The target is a toxin from Acidobacteriota, possibly a single domain of it.

Target sequence: MAKYIITAQAEKDIDEILIYIATDNLDAALVFNNRLTDLFEMLADNTQAGRERPELKEELRSFPEDNYLIFYRLWGGKVAIVRVLYAARDLDELFA

Starting minibinder: MKDLKKFMKKYYEKHGLKFMDDEFMDKLADDDFFDEVVAAAKLEDEGLENPTPEQIKKAKEKLKKDPGDPLYQAARRMRKVLQAHYDMVKAANQ

Modelled complex:
């Protein structure tokens, strides 16, 4: 059984980021894919590592990776990766 | 996970497929063979370096029942990235 789940929206987020990187640098995209996978495992093992984000949504946490934020919450005792977003200021509408 | 690209490259090379050429990309798009490659990677992570075809077949069946498996998800992401890069390079040569 997987230690964490990735929501459908988070999968789309990750695909778009990786494909964007790969248009200029395939190896960088593959490295980032590996780093995300390791990070998700770390968050599954350390659920409180991320910063609480109650201003965006209840039970939501975020953890930075490069220029991106990983948003996750606990779901059924597992970490659920809910969004992976470029660290932009206008996050309020995305979690309404 | 740290060696997924290396493992997959070597596996396809053992089958006569040069990384990122047309034949490799055609075979990468073959879901059944892709699942075989990922299953072999899973078995290597578990310590089995030269699995038999029957061991691979059983691992493929188990993998298909767990689409949320972290290695499987990472491999599917890698496949999408490789395809997108190949398509971009191909379009640029048009």
């Amino acid at each position: 059984m997987a230690k964490y789940i990735i929501t459908a929206q988070a999968e789309k987020d990750i695909d778009e980021i990786l494909i964007y990187i790969a248009t200029d640098n395939l190896d960088a995209a593959l490295v980032f894919n590996n780093r995300l996978t390791d990070l998700f495992e770390m968050l599954a093992d350390n659920t409180q590592a991320g910063r609480e984000r109650p201003e965006l949504k209840e039970e939501l946490r975020s953890f930075p990776e490069d220029n991106y934020l990983i948003f996750y919450r606990l779901w059924g005792g597992k970490v659920a990766i809910v969004r992976v977003l470029y660290a932009a200021r206008d996050l309020d509408e995305l979690f309404a | 996970m740290k060696d997924l690209k290396k493992f997959m490259k070597k596996y396809y090379e053992k089958h006569g497929l040069k990384f990122m050429d047309d034949e490799f990309m055609d075979k990468l798009a073959d879901d059944d063979f892709f699942d075989e490659v990922v299953a072999a990677a899973k078995l290597e992570d578990e310590g089995l370096e030269n699995p038999t075809p029957e061991q691979i077949k059983k691992a493929k069946e188990k993998l298909k029942k767990d689409p949320g498996d972290p290695l499987y998800q990472a491999a599917r992401r890698m496949r999408k990235v490789l395809q997108a890069h190949y398509d971009m390079v191909k379009a640029a040569n048009q």

All structures and binding effects described here are computed predictions, and none has been measured.

The first candidate carries M20G, and predicted affinity stays about the same. Met20 sits in a binder loop and only grazes the target's Leu26, while glycine makes no lasting contact. The binder's Leu82 also slips off the target's Leu30, at no apparent cost. The methionine seems too peripheral to matter, so the starting design remains the parent.

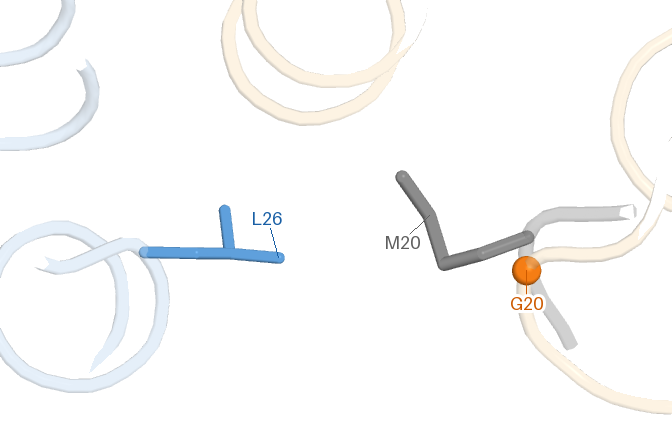
M20G beside the target's Leu26, with the old side chain in gray, the new one in orange and target residues in blue. Dashes in these pictures mark polar contacts in a single prediction; the description keeps to bonds found in a majority of the models.

Combining D66N and V81T leaves computed binding essentially level. Binder position 66 is in a loop and has no stable target contact as either residue. Val81, in the binder's fifth helix, rests against the target's Leu18 and Leu30, and threonine keeps those contacts, probably because it has nearly the same branched shape. The pair is not kept.

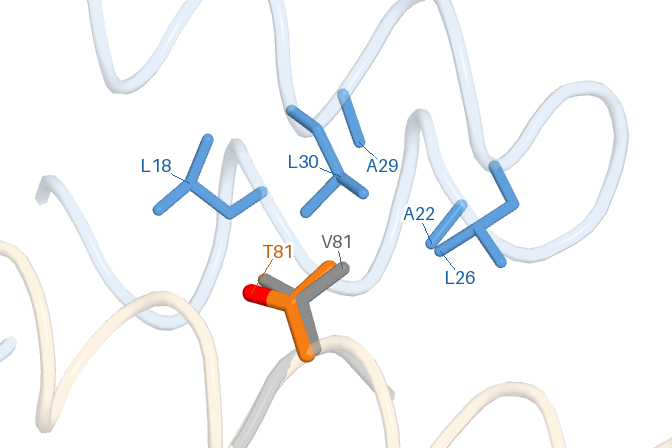
V81T with the target's Leu18, Ala22, Leu26, Ala29 and Leu30.

M8F is predicted to boost binding. Neither methionine nor phenylalanine at this spot in the binder's first helix makes a lasting contact with the target, although the binder's Met1 gains a backbone hydrogen bond to the target's Asp38. The aromatic ring may settle the binder's own packing, but the contacts do not establish a cause. This candidate becomes the parent.

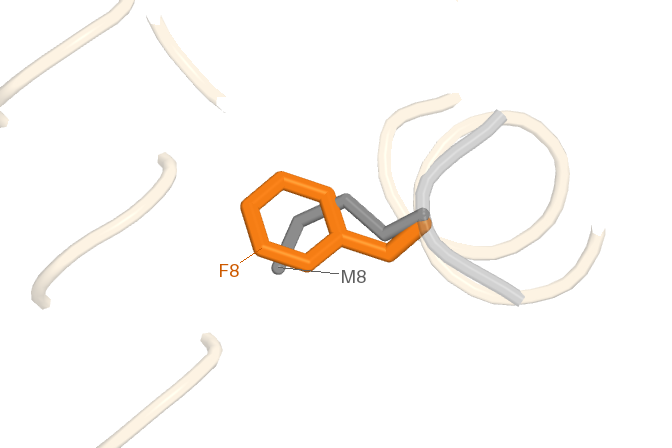
M8F, with no target residue close enough to be drawn.

With L82H, predicted affinity decreases sharply. Leu82, in the fifth helix, lies against the target's Leu26 and Leu30, and histidine still reaches both. Elsewhere, the binder's Lys80 and Val81 add contacts with the target's Asp15 and Ala29, while Met1 loses its bond to Asp38. The likely problem is chemical: a polar ring is a poor partner for two leucines, even when it touches them. Leu82 stays.

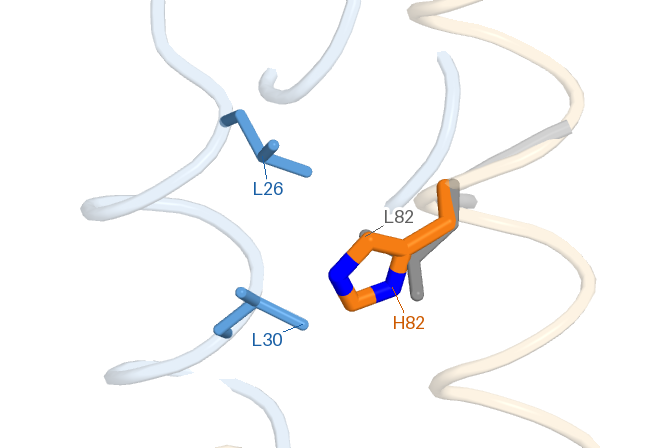
L82H against the target's Leu26 and Leu30.

D3E makes no appreciable difference to computed binding. This loop residue near the binder's N-terminus only brushes the target's Asn34, whether it is aspartate or glutamate. The mutation preserves the charge, and its extra length finds no new partner, so the parent is unchanged.

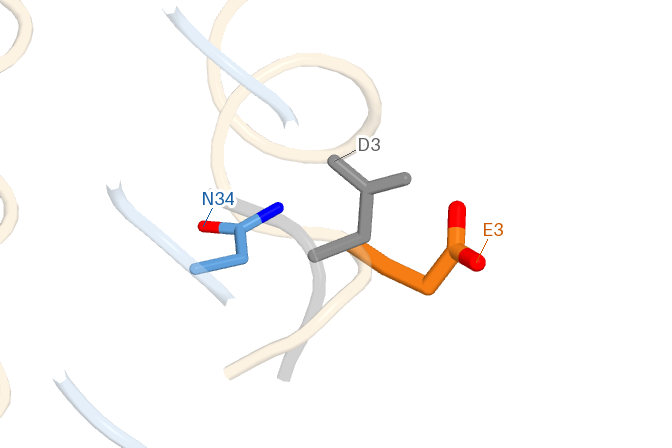
D3E near the target's Asn34.

The R77Q candidate is expected to be a much weaker binder. Arg77 extends from the fifth helix, lies along the target's Ile14 and Leu18, and hydrogen bonds to its Asn33 and Thr37. Arginine suits this mixed site because it has a long hydrocarbon stem and a tip rich in hydrogen bond donors. Glutamine is shorter and neutral, and presumably cannot do both jobs. The variant cannot be placed reliably on the target and is dropped.

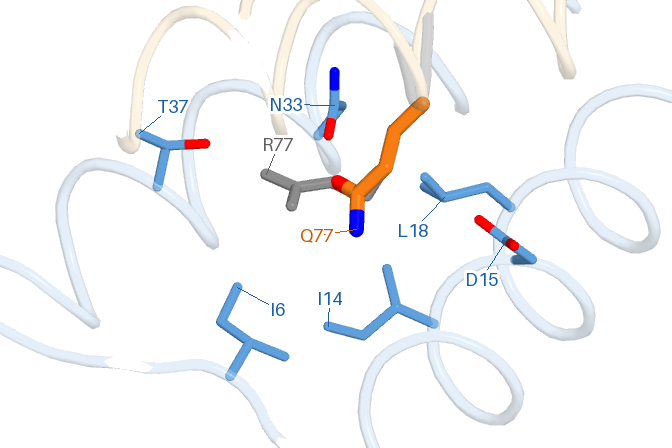
R77Q laid onto the parent's pose, with the target's Ile6, Ile14, Asp15, Leu18, Asn33 and Thr37.

Computed binding goes down steeply with K80P. In the parent, Lys80 forms a salt bridge from the fifth helix to the target's Asp15. The variant sits on the target differently, with the proline just skimming the target's Leu26 and Leu30. Proline removes the charge and also lacks the backbone NH that a helix needs, so the loss could reflect a distorted helix as much as a missing salt bridge. Lys80 is retained.

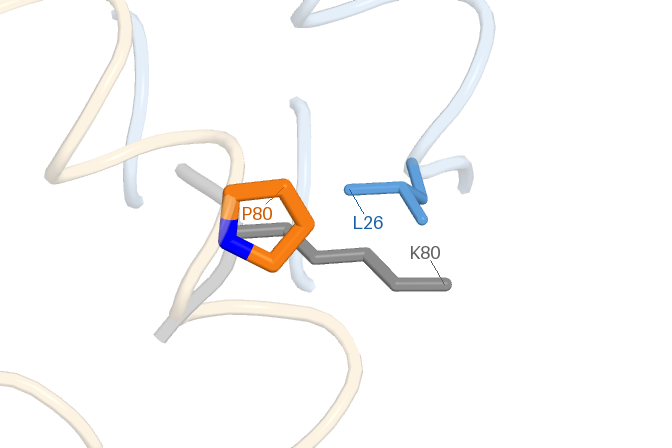
K80P near the target's Leu26, with the old binder laid onto the new pose.

For K5T, predicted affinity hardly moves. Lys5, in the binder's first helix, makes a salt bridge with the target's Asp27 and leans on its Leu30, and threonine keeps only the leucine contact. The binder's Met1 also lets go of the target's Thr37 and Asp38, and Met78 leaves Leu30. These interactions appear dispensable here, as exposed salt bridges often are when water competes for the charges. The mutation is not adopted.

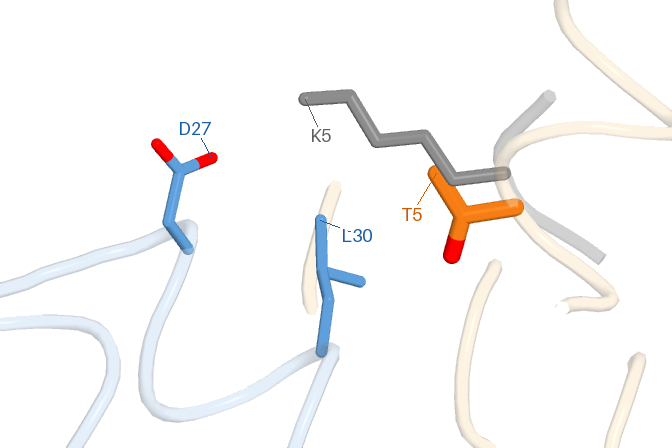
K5T with the target's Asp27 and Leu30.

Together, D3E and L82I are expected to reduce affinity. Glu3 again only skirts the target's Asn34. Ile82 holds on to the target's Leu30 but loses Leu26, which the binder's Phe19 now touches. Since D3E alone was neutral on this same parent, L82I is the probable cause. Isoleucine is just as hydrophobic as leucine but branches closer to the backbone, which suggests that shape matters here too. Neither mutation is kept.

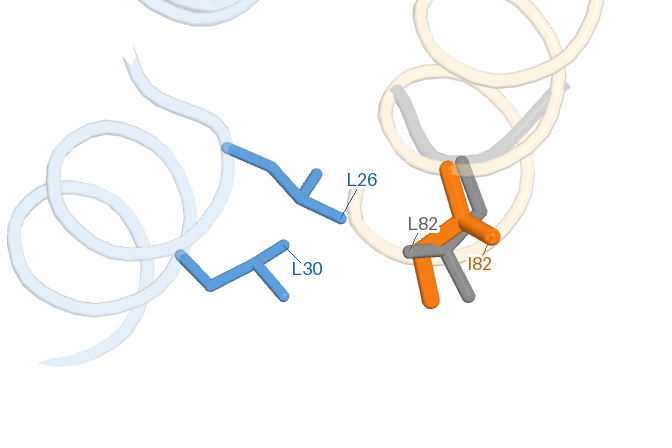
L82I beside the target's Leu26 and Leu30.

R77V is predicted to diminish binding drastically. Valine could in principle suit the target's Ile14 and Leu18, but it has little of arginine's reach and no side-chain donors for Asn33 or Thr37. No trustworthy bound arrangement emerges, so there are no new contacts to interpret. A small hydrophobic residue looks inadequate here, and the parent keeps Arg77.

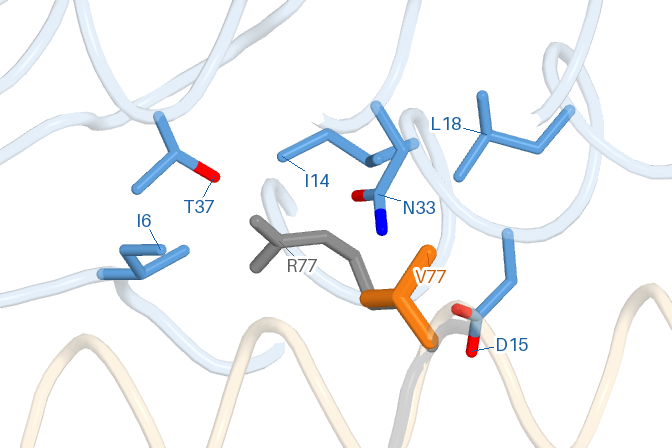
R77V superimposed on the parent's pose, with the target's Ile6, Ile14, Asp15, Leu18, Asn33 and Thr37.

The candidate with L4R and L82A is expected to be a far weaker binder. Position 4, in the binder's first helix, has only a glancing contact with the target's Asn34 before and after. Ala82 loses the target's Leu30 and scarcely reaches Leu26, and the binder's Met1 comes away from the target's Thr37 and Asp38. Too little hydrophobic bulk at 82 would fit the other results there, but L4R is not tested alone and may share the blame. Both are discarded.

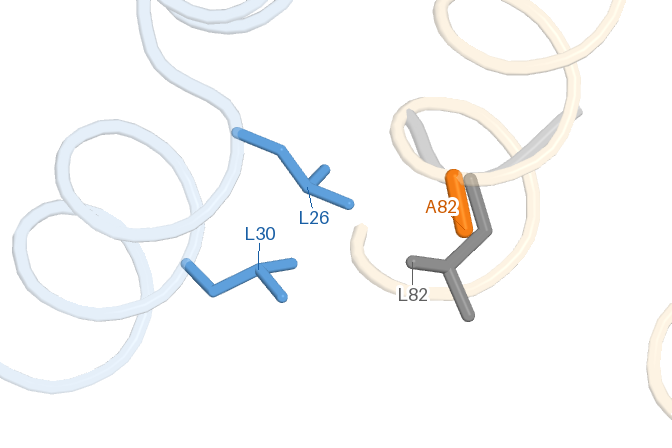
L82A with the target's Leu26 and Leu30.

Pairing A74S with M88H, both in the fifth helix, gives about the same predicted affinity as the parent. Ala74 has a backbone hydrogen bond to the target's Asn33 and touches its Thr37. Serine keeps these and adds hydrogen bonds to both residues. His88 rests on the target's Thr23 as methionine did and also bonds to its backbone, while the binder's Met1 loses its bond to Asp38. The new bonds may merely replace ones made with water. The pair is not carried forward.

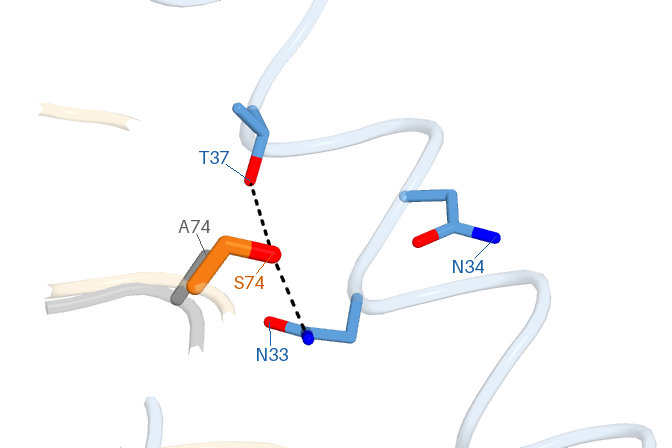
A74S with the target's Asn33, Asn34 and Thr37.

Computed binding goes up with G68N. Position 68 lies in the loop leading into the binder's fifth helix, and both glycine and asparagine make only marginal contact with the target's Ala2. The contacts do not explain the gain. Asparagine can adopt some of the backbone angles that favor glycine while being less flexible, so a steadier loop is one possibility. G68N joins M8F in the parent.

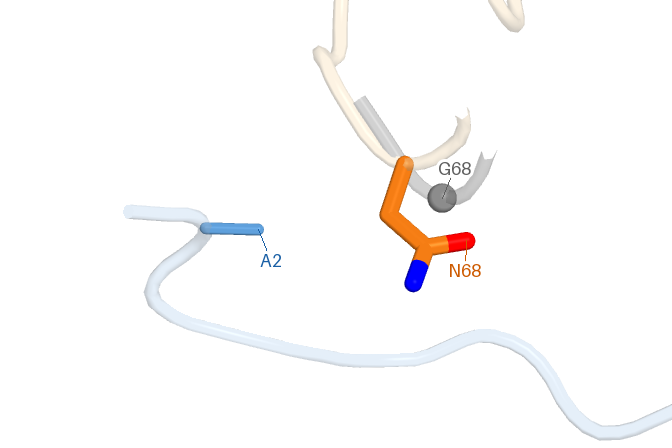
G68N near the target's Ala2.

When R77V is tried on this new parent, predicted affinity again decreases greatly. Here Arg77 lies against the target's Ile14, Leu18 and Asn33 and hydrogen bonds to Asn33 and Thr37. The valine variant once more has no dependable placement, so the loop mutation does not appear to lessen the need for arginine. Arg77 stays.

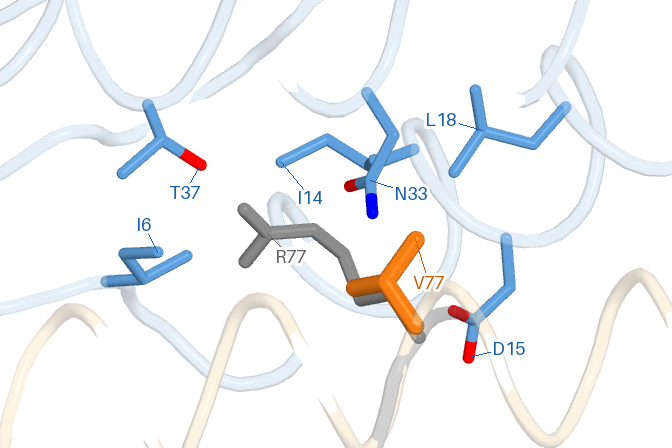
R77V overlaid on the updated parent's pose, with the target's Ile6, Ile14, Asp15, Leu18, Asn33 and Thr37.

K2L has little effect on computed binding. Both lysine and leucine at this position in the binder's N-terminal loop sit at the very edge of contact with the target's Asn34. Trading a charge for a hydrophobic group probably matters little because neither is really engaged. The parent stands.

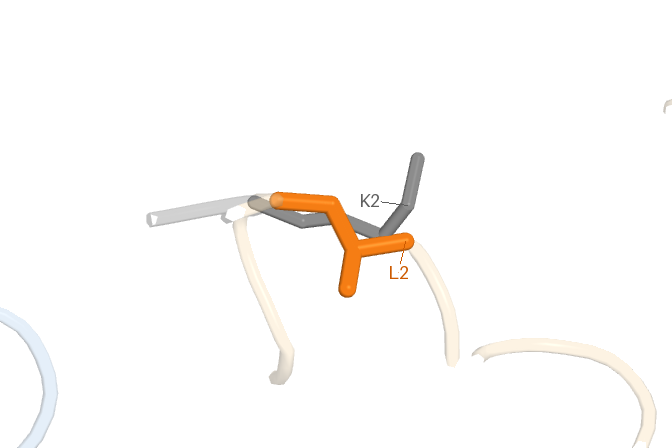
K2L, with no target residue near enough to appear.

The R77K mutation is expected to reduce affinity severely. Lysine keeps the positive charge and much of the length, yet it too yields no credible bound complex. Charge alone is therefore unlikely to be what the site needs. Arginine's broad, flat guanidinium group can donate hydrogen bonds in several directions, which may be what lets it join the target's Asn33 and Thr37 while the side chain covers Ile14 and Leu18. The candidate is set aside.

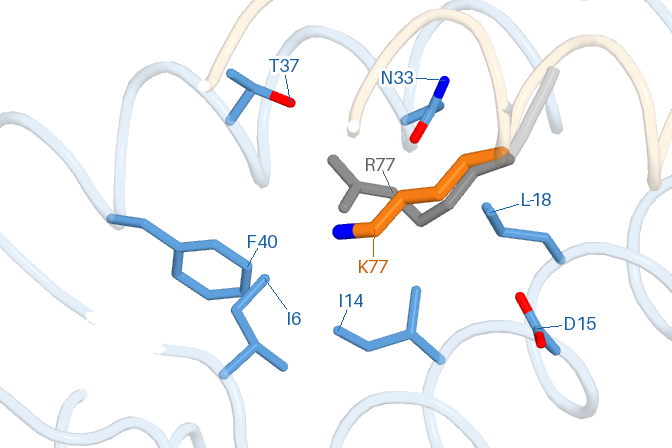
R77K placed on the parent's pose, with the target's Ile6, Ile14, Asp15, Leu18, Asn33, Thr37 and Phe40.

A74E and V81T together are predicted to boost binding. Glu74 keeps the backbone hydrogen bond to the target's Asn33, lies along Asn33 and Asn34, and hydrogen bonds to Asn34 and Thr37. Thr81 touches the target's Leu18 and Leu30, as valine did. Elsewhere, the binder's Met1 gains a backbone bond to the target's Asn34, His85 bonds to the backbone of the target's Ala22, and Pro70 leaves the target's Glu41.

The new contacts point toward Glu74, whose carboxylate is a good acceptor for amide and hydroxyl donors, and V81T was earlier part of a neutral pair. Neither mutation is tested alone, however, so the credit belongs to the combination. Both enter the parent.

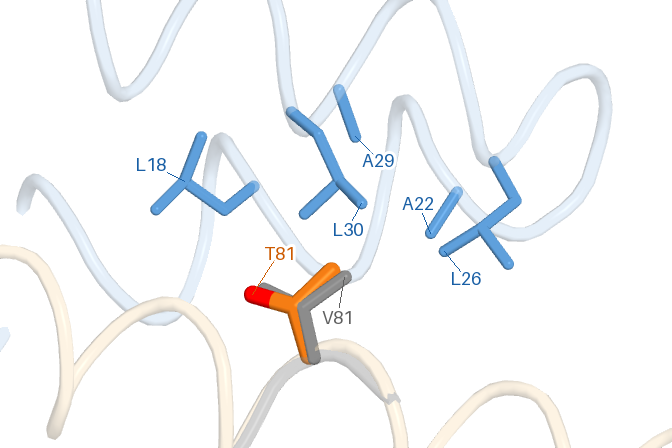
V81T among the target's Leu18, Ala22, Leu26, Ala29 and Leu30.

Predicted affinity decreases with E74N. Asparagine hydrogen bonds to the target's Asn33 but gives up glutamate's links to Asn34 and Thr37. The binder also loses the Met1 bond to Asn34, the Lys5 salt bridge to Asp27 and Arg77's packing against Asn33, despite a few gains such as a bond from its Gln73 to the target's Glu11. The shorter, uncharged side chain seems unable to span this polar patch, and Glu74 stays.

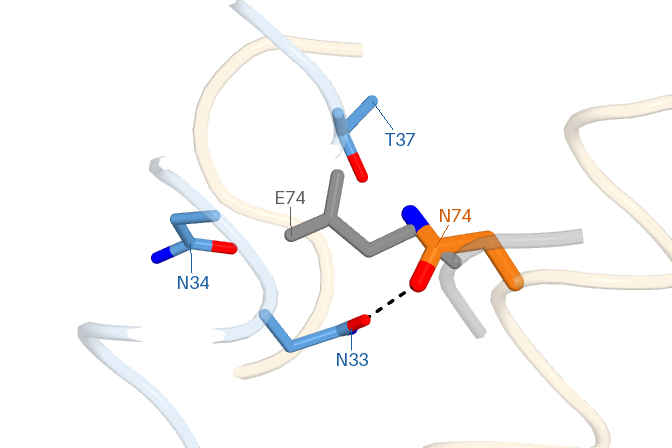
E74N with the target's Asn33, Asn34 and Thr37.

P70L is expected to make a much weaker binder. Pro70, near the start of the fifth helix, sits against the target's Tyr4, and leucine touches both Tyr4 and Ala2. The binder's Gln73 also gains a bond to the target's Glu11, but Glu74 loses its hydrogen bonds to the target's Asn33 and Asn34, and Met1 loses its own to Asn34. Proline often stabilizes a helix's first turn, so a bulkier, more flexible residue may shift the helix enough to upset those bonds. The mutation is not kept.

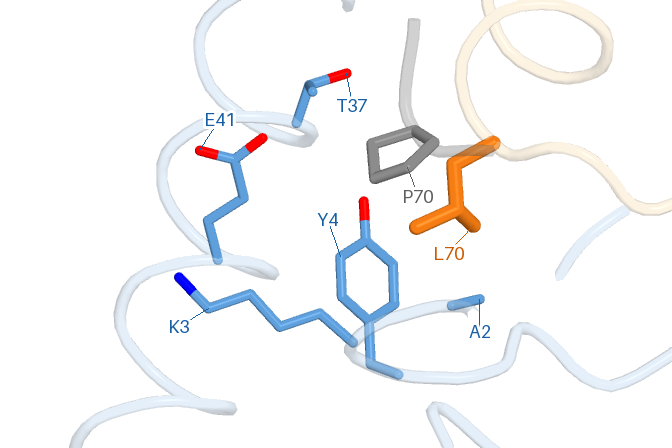
P70L with the target's Ala2, Lys3, Tyr4, Thr37 and Glu41.

The best design overall carries M8F, G68N, A74E and V81T. It is expected to be a much stronger binder than the starting design, and its interface is modelled with confidence.

Final sequence: MKDLKKFFKKYYEKHGLKFMDDEFMDKLADDDFFDEVVAAAKLEDEGLENPTPEQIKKAKEKLKKDPNDPLYQEARRMRKTLQAHYDMVKAANQ

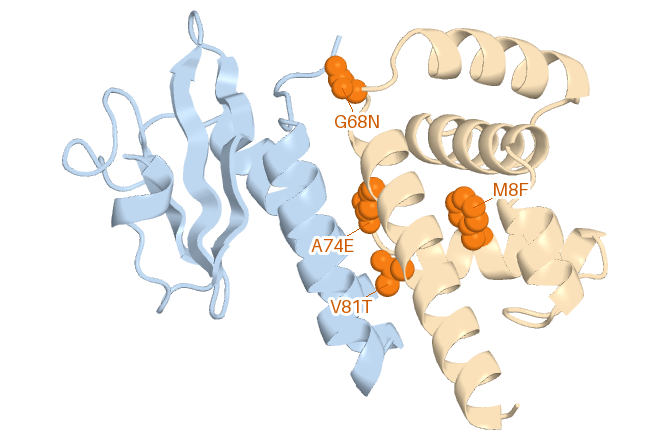
The whole final complex, with the target in pale blue, the binder in pale orange and the side chains that differ from the start as orange spheres.

Against this target, the predictions favor an interface carried by the binder's fifth helix. Its most demanding position is 77, where arginine spans the target's hydrophobic Ile14 and Leu18 and its polar Asn33 and Thr37. Position 82 favors leucine, facing the target's Leu26 and Leu30. At 74, a long hydrogen bond acceptor suits the target's Asn34 and Thr37: glutamate helps when paired with Thr81 and outperforms asparagine. Position 81 accepts a small branched residue, valine or threonine, against the target's Leu18 and Leu30.

The predictions also favor keeping Pro70 against the target's Tyr4 and Lys80 opposite its Asp15, although each was compared with just one substitute. The binder's Met78, Ala84, His85 and Met88 complete the surface over the target's Leu30, Ile19, Ala22, Leu26 and Thr23, but none was varied alone. Phe8 and Asn68 are worth keeping even though they make little or no target contact, while positions 2, 3, 5 and 20 tolerate the changes tried.

The changes the predictions argue against are replacing Arg77, even with lysine, putting a polar, smaller or differently branched residue at 82, swapping Pro70 for leucine, and introducing proline in the middle of the binding helix. They also caution against judging a design by added contacts alone, since several candidates gain contacts with no rise in predicted affinity.